Engineer: A lone leucine in a loop near the end of the chain stands out in this site, which also spans a leucine-rich helix and several strands. The target is a DUF721 domain-containing protein from Burkholderiales.

Target: MSEGLARLGWLLQESNRRLALVSPCLPGALKRFVQAGTLDEDGWTLLASNAAVAAKLRQLHPRLEQMLVEAGLQPSRVRIKVLSPRA

Starting nanobody: QVQLQESGGGLVQAGGSLRLSCAASGRTSDILVMGWFRQAPGKEREFVAAVYRYDDGTYYADSVKGRFTISRDNAKNTVFLQMNSLKPEDTAVYYCAGIRAVTGTNVLDWFTYWGKGTQVTVSS

Folding the sequences together gives this model.
């Protein structure tokens, strides 16, 4: 397995792990409108289906980062983005 | 379901460039990551590059870093592979592939959508 594929696999698993970790602080109705995104050395992206969901996530932003810190995850920075348009 | 269709393959001389396209159609909302694999005759299928559908993360095999660039156009549900400084060892059938869900521990099993492939031949 190439190093690039192994890195992709690890990063996708760790991104999903972060979503699962923060999921309890999300209102239940909100959960289906968020997705795990890119994990890189600078942080982790949490994707929102639309601007209204993103605004809600930004209100939770300090709590989201704190949950990652409390779990010992590095990096702990959370970036909140709105999903790009789908075709 | 989801259909992936590659285009842009062909014959090119060493040192040249090609741009591959992969258009996704159908229920594309299930796709988290799109990417490229390649397979030369008698060899195992090899990862080339991947990109998130909804974010900027990109990933490359060591053998193509600096020469190949993956990009996407979400409005068209399309990913591209710009291949520069091509070498004869890049000769292969190139397959577009997509990850539906991250399940289990084997990343190859996550690639559940596959195109039919496009031939790239690099002559010396």
């Amino acid at each position: 397995m190439s190093e690039g594929l192994a890195r992709l696999g690890w990063l996708l698993q760790e991104s999903n792990r972060r979503l699962a970790l923060v999921s309890p602080c999300l209102p239940g109705a909100l959960k289906r409108f968020v997705q795990a995104g890119t994990l890189d050395e600078d942080g982790w992206t949490l994707l929102a289906s639309n601007a209204a969901v993103a605004a809600k996530l930004r209100q939770l932003h300090p709590r989201l980062e704190q949950m990652l810190v409390e779990a010992g995850l590095q990096p702990s920075r959370v970036r909140i983005k709105v999903l790009s348009p789908r075709a | 379901q989801v259909q992936l269709q590659e285009s842009g393959g062909g014959l090119v001389q060493a040192g040249g460039s090609l741009r591959l396209s992969c258009a996704a159609s159908g229920r594309t909302s299930d796709i988290l990551v799109m990417g490229w694999f390649r397979q030369a005759p008698g060899k195992e299928r090899e990862f080339v590059a991947a990109v998130y559908r909804y974010d900027d993360g990109t990933y490359y095999a060591d053998s193509v870093k600096g020469r190949f660039t993956i990009s996407r156009d979400n409005a068209k549900n399309t990913v591209f592979l710009q291949m520069n400084s091509l070498k004869p060892e890049d000769t292969a059938v190139y397959y577009c592939a997509g990850i539906r869900a991250v399940t289990g521990t084997n990343v190859l099993d996550w690639f559940t959508y596959w195109g039919k492939g496009t031939q790239v031949t690099v002559s010396s």

Analyst: The structures are computed, and every statement about binding is a prediction from a modelled interface, not a measurement.

Engineer: What does Y54F/Y59R do? In the binder's CDR2, Y54 touches that leucine, target L83, and Y59 meets target L8 and L11.

Analyst: Predicted binding is weaker. Those contacts persist, but binder R59 sits beside target R7, suggesting charge repulsion, and binder Y52 loses a hydrogen bond.

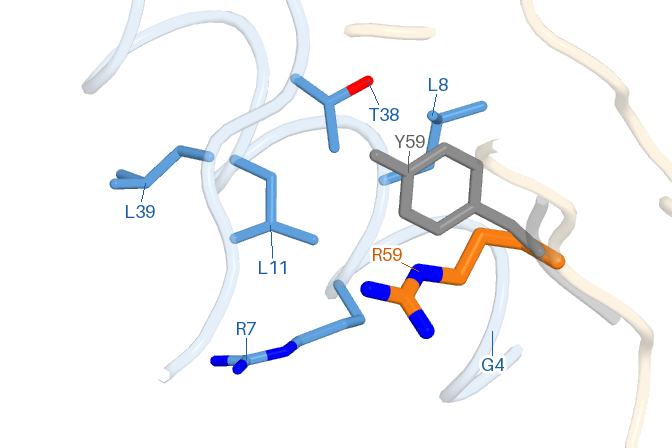
Y59R near target R7, L8 and L11, with the old side chain gray, the new orange and the target blue. These views use one predicted model apiece and draw its polar contacts as dashes; the text counts only contacts that most of the models share.

Engineer: And Y54M/D55K/G57T? Besides Y54's contact, binder D55 and G57 hydrogen-bond to target T38, and D55 pairs with target K81.

Analyst: This is a far poorer predicted binder, with no reliable placement. Putting lysine opposite lysine may contribute.

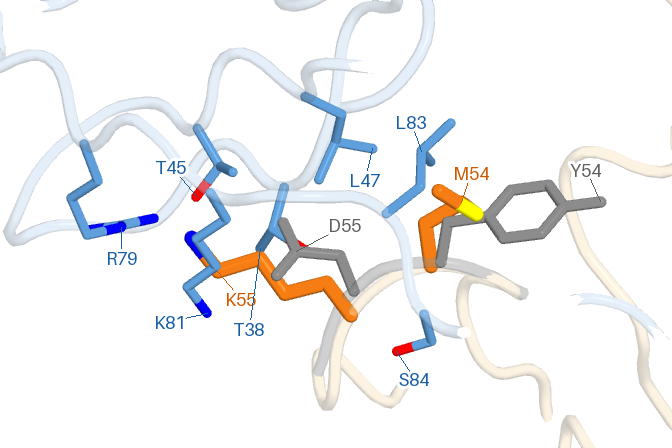
D55K and Y54M overlaid on the earlier pose, near target T38, K81 and L83.

Engineer: V102I/F111V changes CDR3, where V102 touches target L12 and Q13, and F111 target L8.

Analyst: The pair is predicted to impair binding. Isoleucine keeps its partners, but the smaller valine loses the helix, a plausible cause.

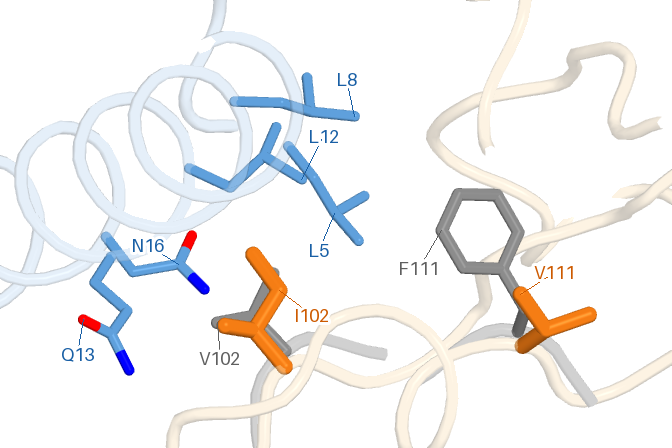
V102I and F111V with target L8, L12 and Q13.

Engineer: What about Y52L/Y54H/D55V? The old residues touch target L12 and G37, L83, and T38, T45 and K81, respectively.

Analyst: Predicted binding is about unchanged. Hydrogen bonds and salt bridges go, perhaps offset by new packing, including binder H54 against target L47. The start remains the best design so far.

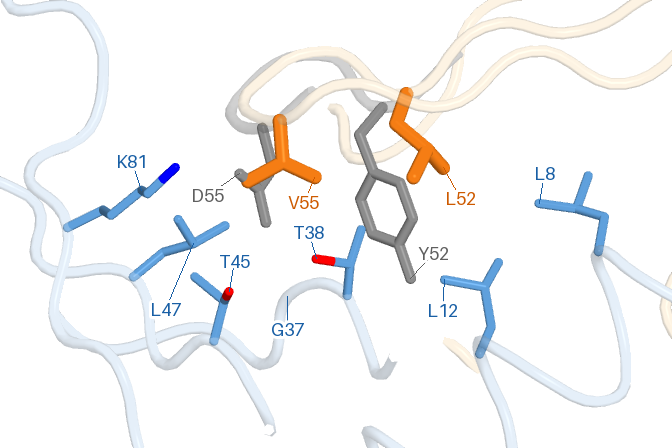
D55V and Y52L near target G37, T38 and T45.

Engineer: V102A/W110T shrinks two residues lying against target L12 and Q13.

Analyst: That makes a poorer predicted binder. Alanine only grazes target N16, threonine finds no lasting partner, and CDR2 loses two hydrogen bonds, so the cost may be spread out.

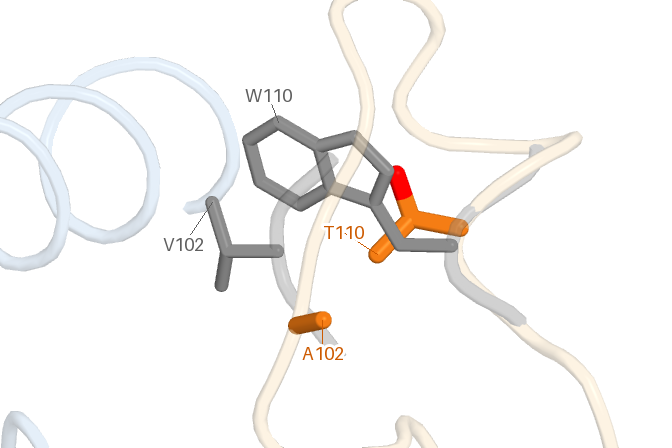
V102A and W110T, with the old binder overlaid on the new pose.

Engineer: How about S29N/V33T/G104Q? S29 has no stable contact, V33 touches target L12, and G104's backbone bonds to target Q13.

Analyst: Predicted binding is far weaker. Without a dependable pose, contacts cannot say why.

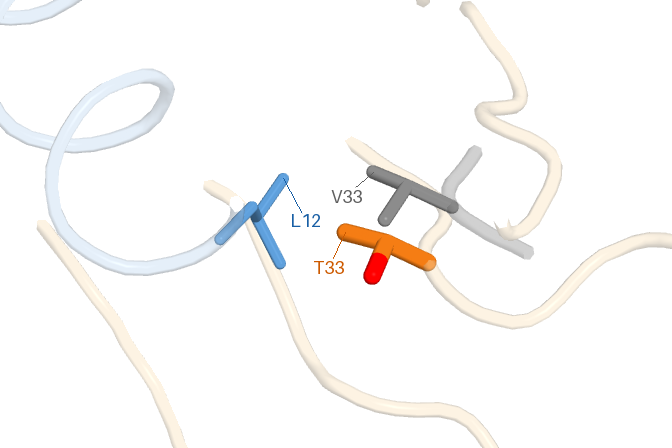
V33T beside target L12.

Engineer: And Y54K/T105S/V107F? Y54 meets target L83, T105 brushes target Q13, and V107 nestles against target M1, L5 and G9.

Analyst: These are predicted to impair binding. The pose is uncertain, so crowding by phenylalanine is only a guess.

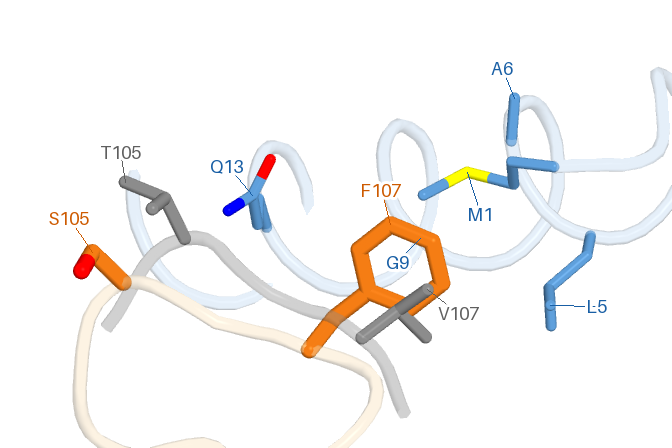
V107F and T105S near target M1, L5, G9 and Q13.

Engineer: S29F/T105P replaces the unengaged serine and the threonine skimming target Q13.

Analyst: Predicted binding is stronger, and both edits carry forward. Binder F29 lightly touches target Q35, and binder V102 gains target N16. Proline may steady CDR3, but neither edit is isolated.

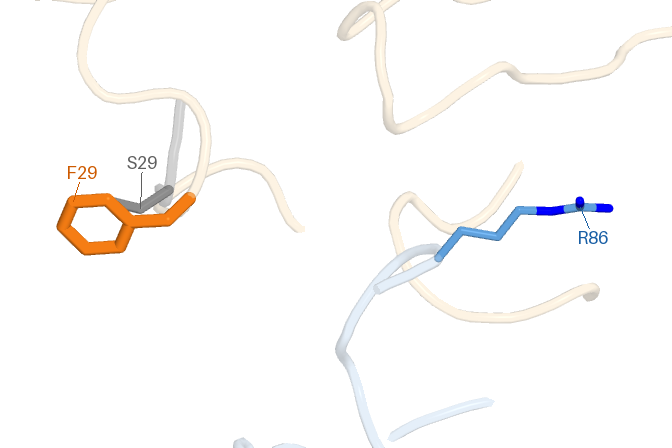
S29F with target R86.

Engineer: From there, L32V/V107L/F111L? L32 grazes target L12 and A36, V107 meets target M1, L5 and G9, and F111 target L8.

Analyst: The result is a far poorer predicted binder. Of the three, only L107 still brushes the target, at Q13, and binder L108 leaves target L5. The fit along the helix seems shape-sensitive.

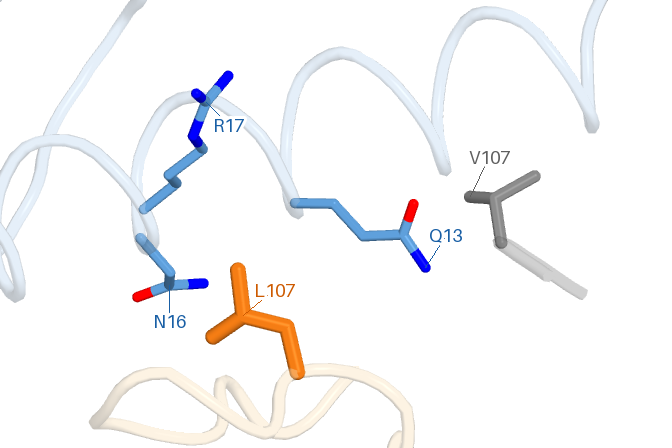
V107L near target Q13, N16 and R17, with the old binder overlaid on the new pose.

Engineer: What of Y52D/Y54W/I99L? Y52 contacts target L12, G37 and T38, Y54 target L83, and I99 just reaches target L12.

Analyst: Predicted binding weakens. The pose shifts, with tryptophan taking over Y52's partners and leucine meeting target L12. Binder D55 loses its hydrogen bonds to target T38, possibly part of the cost.

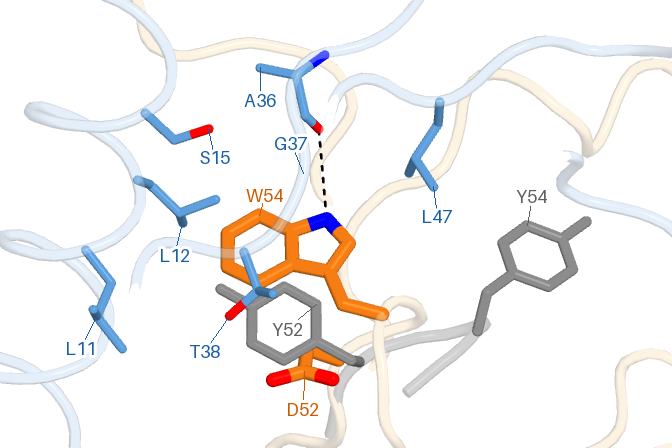
Y54W and Y52D near target L12, G37 and T38, with the old binder overlaid on the new pose.

Engineer: Y52L/Y54H/D55E revisits both tyrosines, plus the aspartate bonded to target T38 and K81.

Analyst: This is predicted to improve binding and becomes the best design so far. Leucine meets target L11 and histidine keeps target L83. Glutamate loses the salt bridge but retains hydrogen bonds to target T38 while lying across G37, T45 and L47. Its reach and polar tip may suit these strands better than valine did, though that round lacked S29F/T105P.

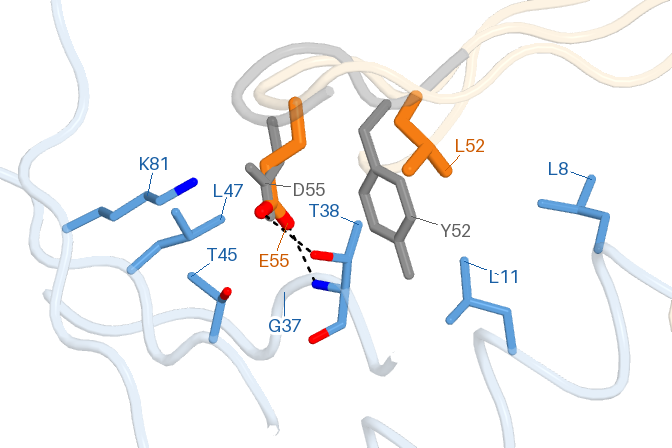
D55E and Y52L with target L11, G37, T38, T45 and L47.

Engineer: Then L32S/E55Q/V102T? It alters that glutamate, L32 grazing target Q35, and V102 against target L12 and N16.

Analyst: Predicted binding is much weaker. Glutamine loses a hydrogen bond to target T38, serine has no steady partner, and threonine leaves target L12. Lost bonding and lost hydrophobic contact probably both count.

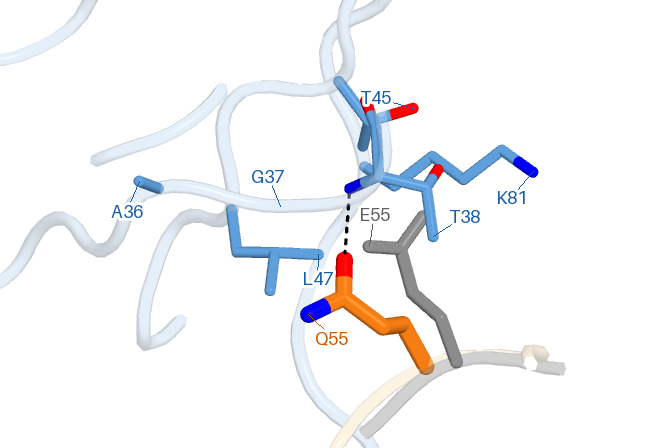
E55Q near target T38, T45 and L47.

Engineer: And M34V/R53W/W110N? Only W110 has steady contacts, with target G9, L12 and Q13.

Analyst: It is a better predicted binder, and all three stay. None of the new residues holds the target, so any effect looks indirect: binder F29 gains target F33, binder G104 bonds to target Q13, and binder V107 gains target L8.

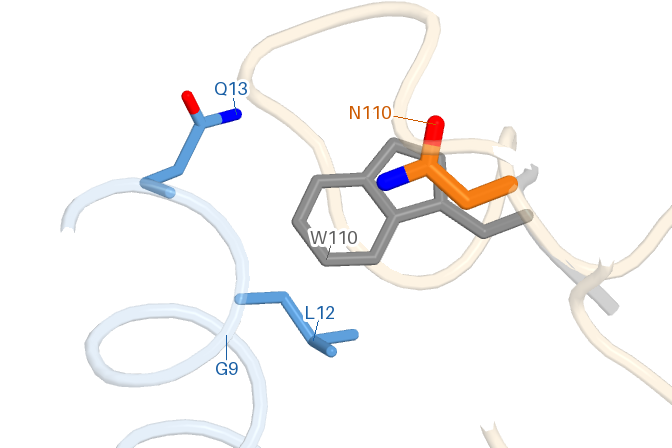
W110N with target G9, L12 and Q13.

Engineer: What about F29G/D30Y/L52Q? F29 now lies among target F33, V34, Q35, S49 and L83, D30 brushes target Q35, and L52 meets target L11.

Analyst: These are predicted to impair binding greatly. Tyrosine reaches target L83 and glutamine target T38, while binder E55 loses its bond to the target backbone. Removing the phenyl ring likely empties a useful patch.

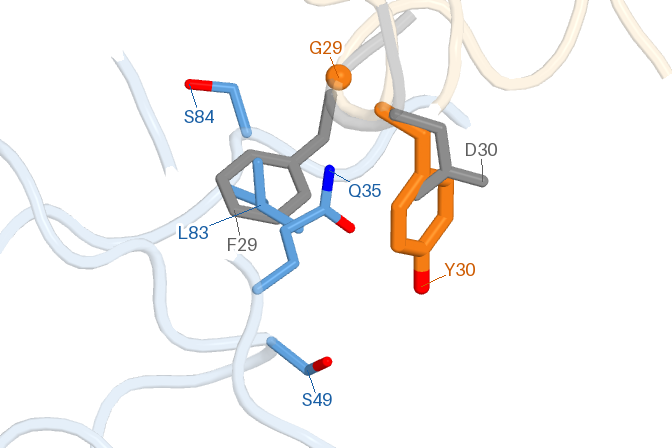
F29G and D30Y near target Q35, S49 and L83, with the old binder overlaid on the new pose.

Engineer: L52I/Y59F alters the leucine on target L11 and the tyrosine on target G4, R7 and L8.

Analyst: Predicted binding is weaker. Those contacts survive and isoleucine adds target T38, leaving the result unexplained.

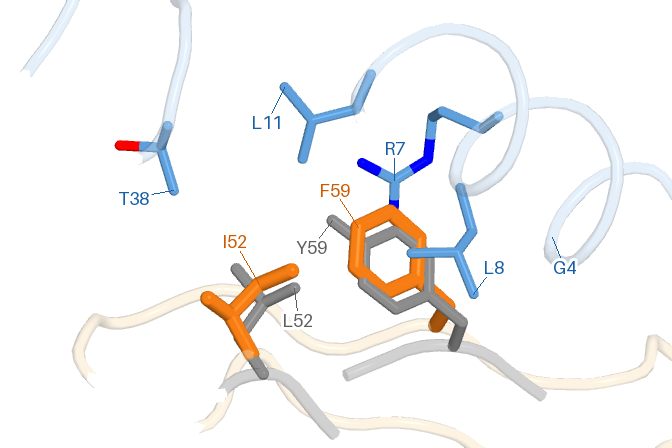
Y59F and L52I near target R7, L8, L11 and T38.

Engineer: And Y59F/V107I/F111I? Alongside that tyrosine, V107 covers target M1, L5, L8 and G9, and F111 skims target L8.

Analyst: A poorer predicted binder results. Binder I107 loses target M1 and G9, and binder L108 loses target L5. Extra bulk may unseat CDR3.

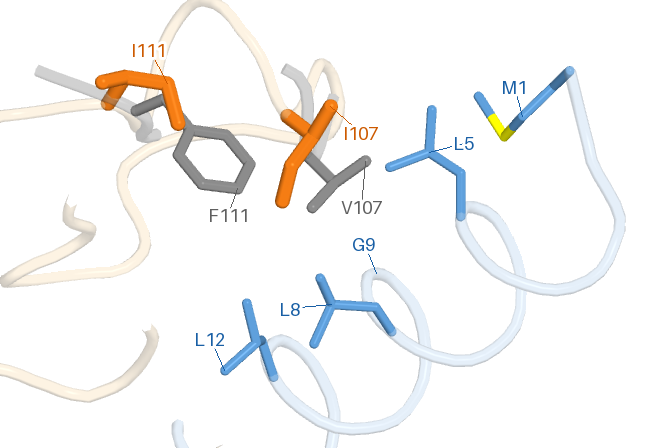
V107I and F111I with target M1, L5, L8 and G9.

Engineer: I31L/I99Y/V107I changes the same valine, I99 near target L12, and I31, whose backbone bonds to target Q35.

Analyst: Predicted binding falls sharply. Tyrosine gains target L12 as binder V102 loses it, and backbone bonds to target Q35 and Q13 vanish, suggesting displaced loops.

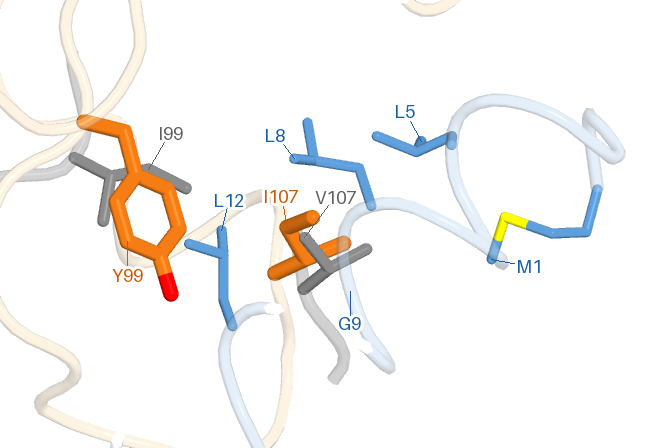
V107I and I99Y with target L5, L8, G9 and L12.

Engineer: F29S/W53R/P105T restores three starting residues. F29 covers the patch around target Q35, W53 has no steady partner, and P105 grazes target Q13.

Analyst: The reversal is predicted to impair binding. Threonine bonds to target Q13 in place of binder G104. Serine keeps the backbone bond to target Q35 but none of the ring's packing, a likely cost.

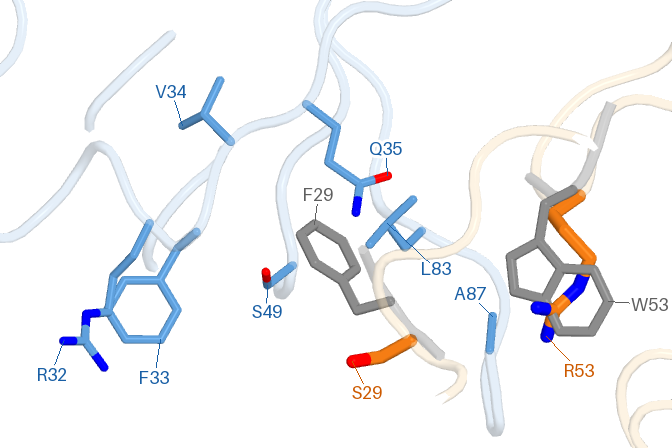
F29S and W53R near target F33, Q35, S49 and L83.

Engineer: How does H54D/D56Q/P105Y fare? H54 rests on target L83, while the others brush target T38 and Q13, respectively.

Analyst: Predicted binding is far weaker. The pose shifts, aspartate leaves target L83, and binder F29 loses part of its patch. A charge may sit poorly beside that leucine.

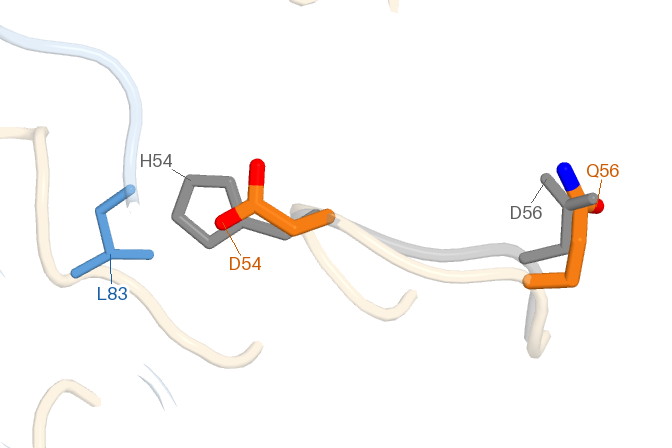
H54D and D56Q near target L83, with the old binder overlaid on the new pose.

Engineer: Which design is best overall?

Analyst: The one carrying S29F/M34V/Y52L/R53W/Y54H/D55E/T105P/W110N. Its predicted binding is far stronger than the start's, with a confidently modelled interface. Positions count sequentially along the chain, not by an antibody scheme.

Final nanobody: QVQLQESGGGLVQAGGSLRLSCAASGRTFDILVVGWFRQAPGKEREFVAAVLWHEDGTYYADSVKGRFTISRDNAKNTVFLQMNSLKPEDTAVYYCAGIRAVTGPNVLDNFTYWGKGTQVTVSS

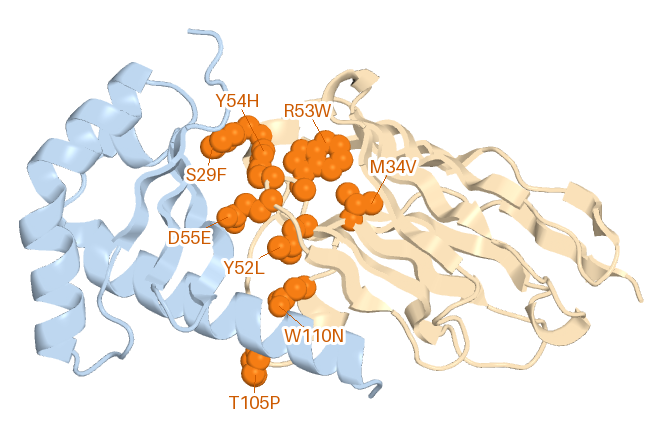
The final complex, with the target pale blue, the binder pale orange and changed side chains as orange spheres.

Engineer: What does this target want from a binder?

Analyst: The predictions favor compact hydrophobic side chains along target L5, L8, L11 and L12, supplied by binder V33, L52, V102, V107 and L108, with F47 and Y59 alongside. Toward the strands, they favor an aromatic ring at binder 29, an uncharged ring at 54 against target L83, and glutamate at 55 bonding to target T38. Backbone bonds to target Q13 and Q35 complete the modelled interface.

They disfavor positive charge at binder 55 or 59, larger residues at 107, and smaller or polar ones at 29 and 102. Since the edits came in groups, each of these preferences remains an inference.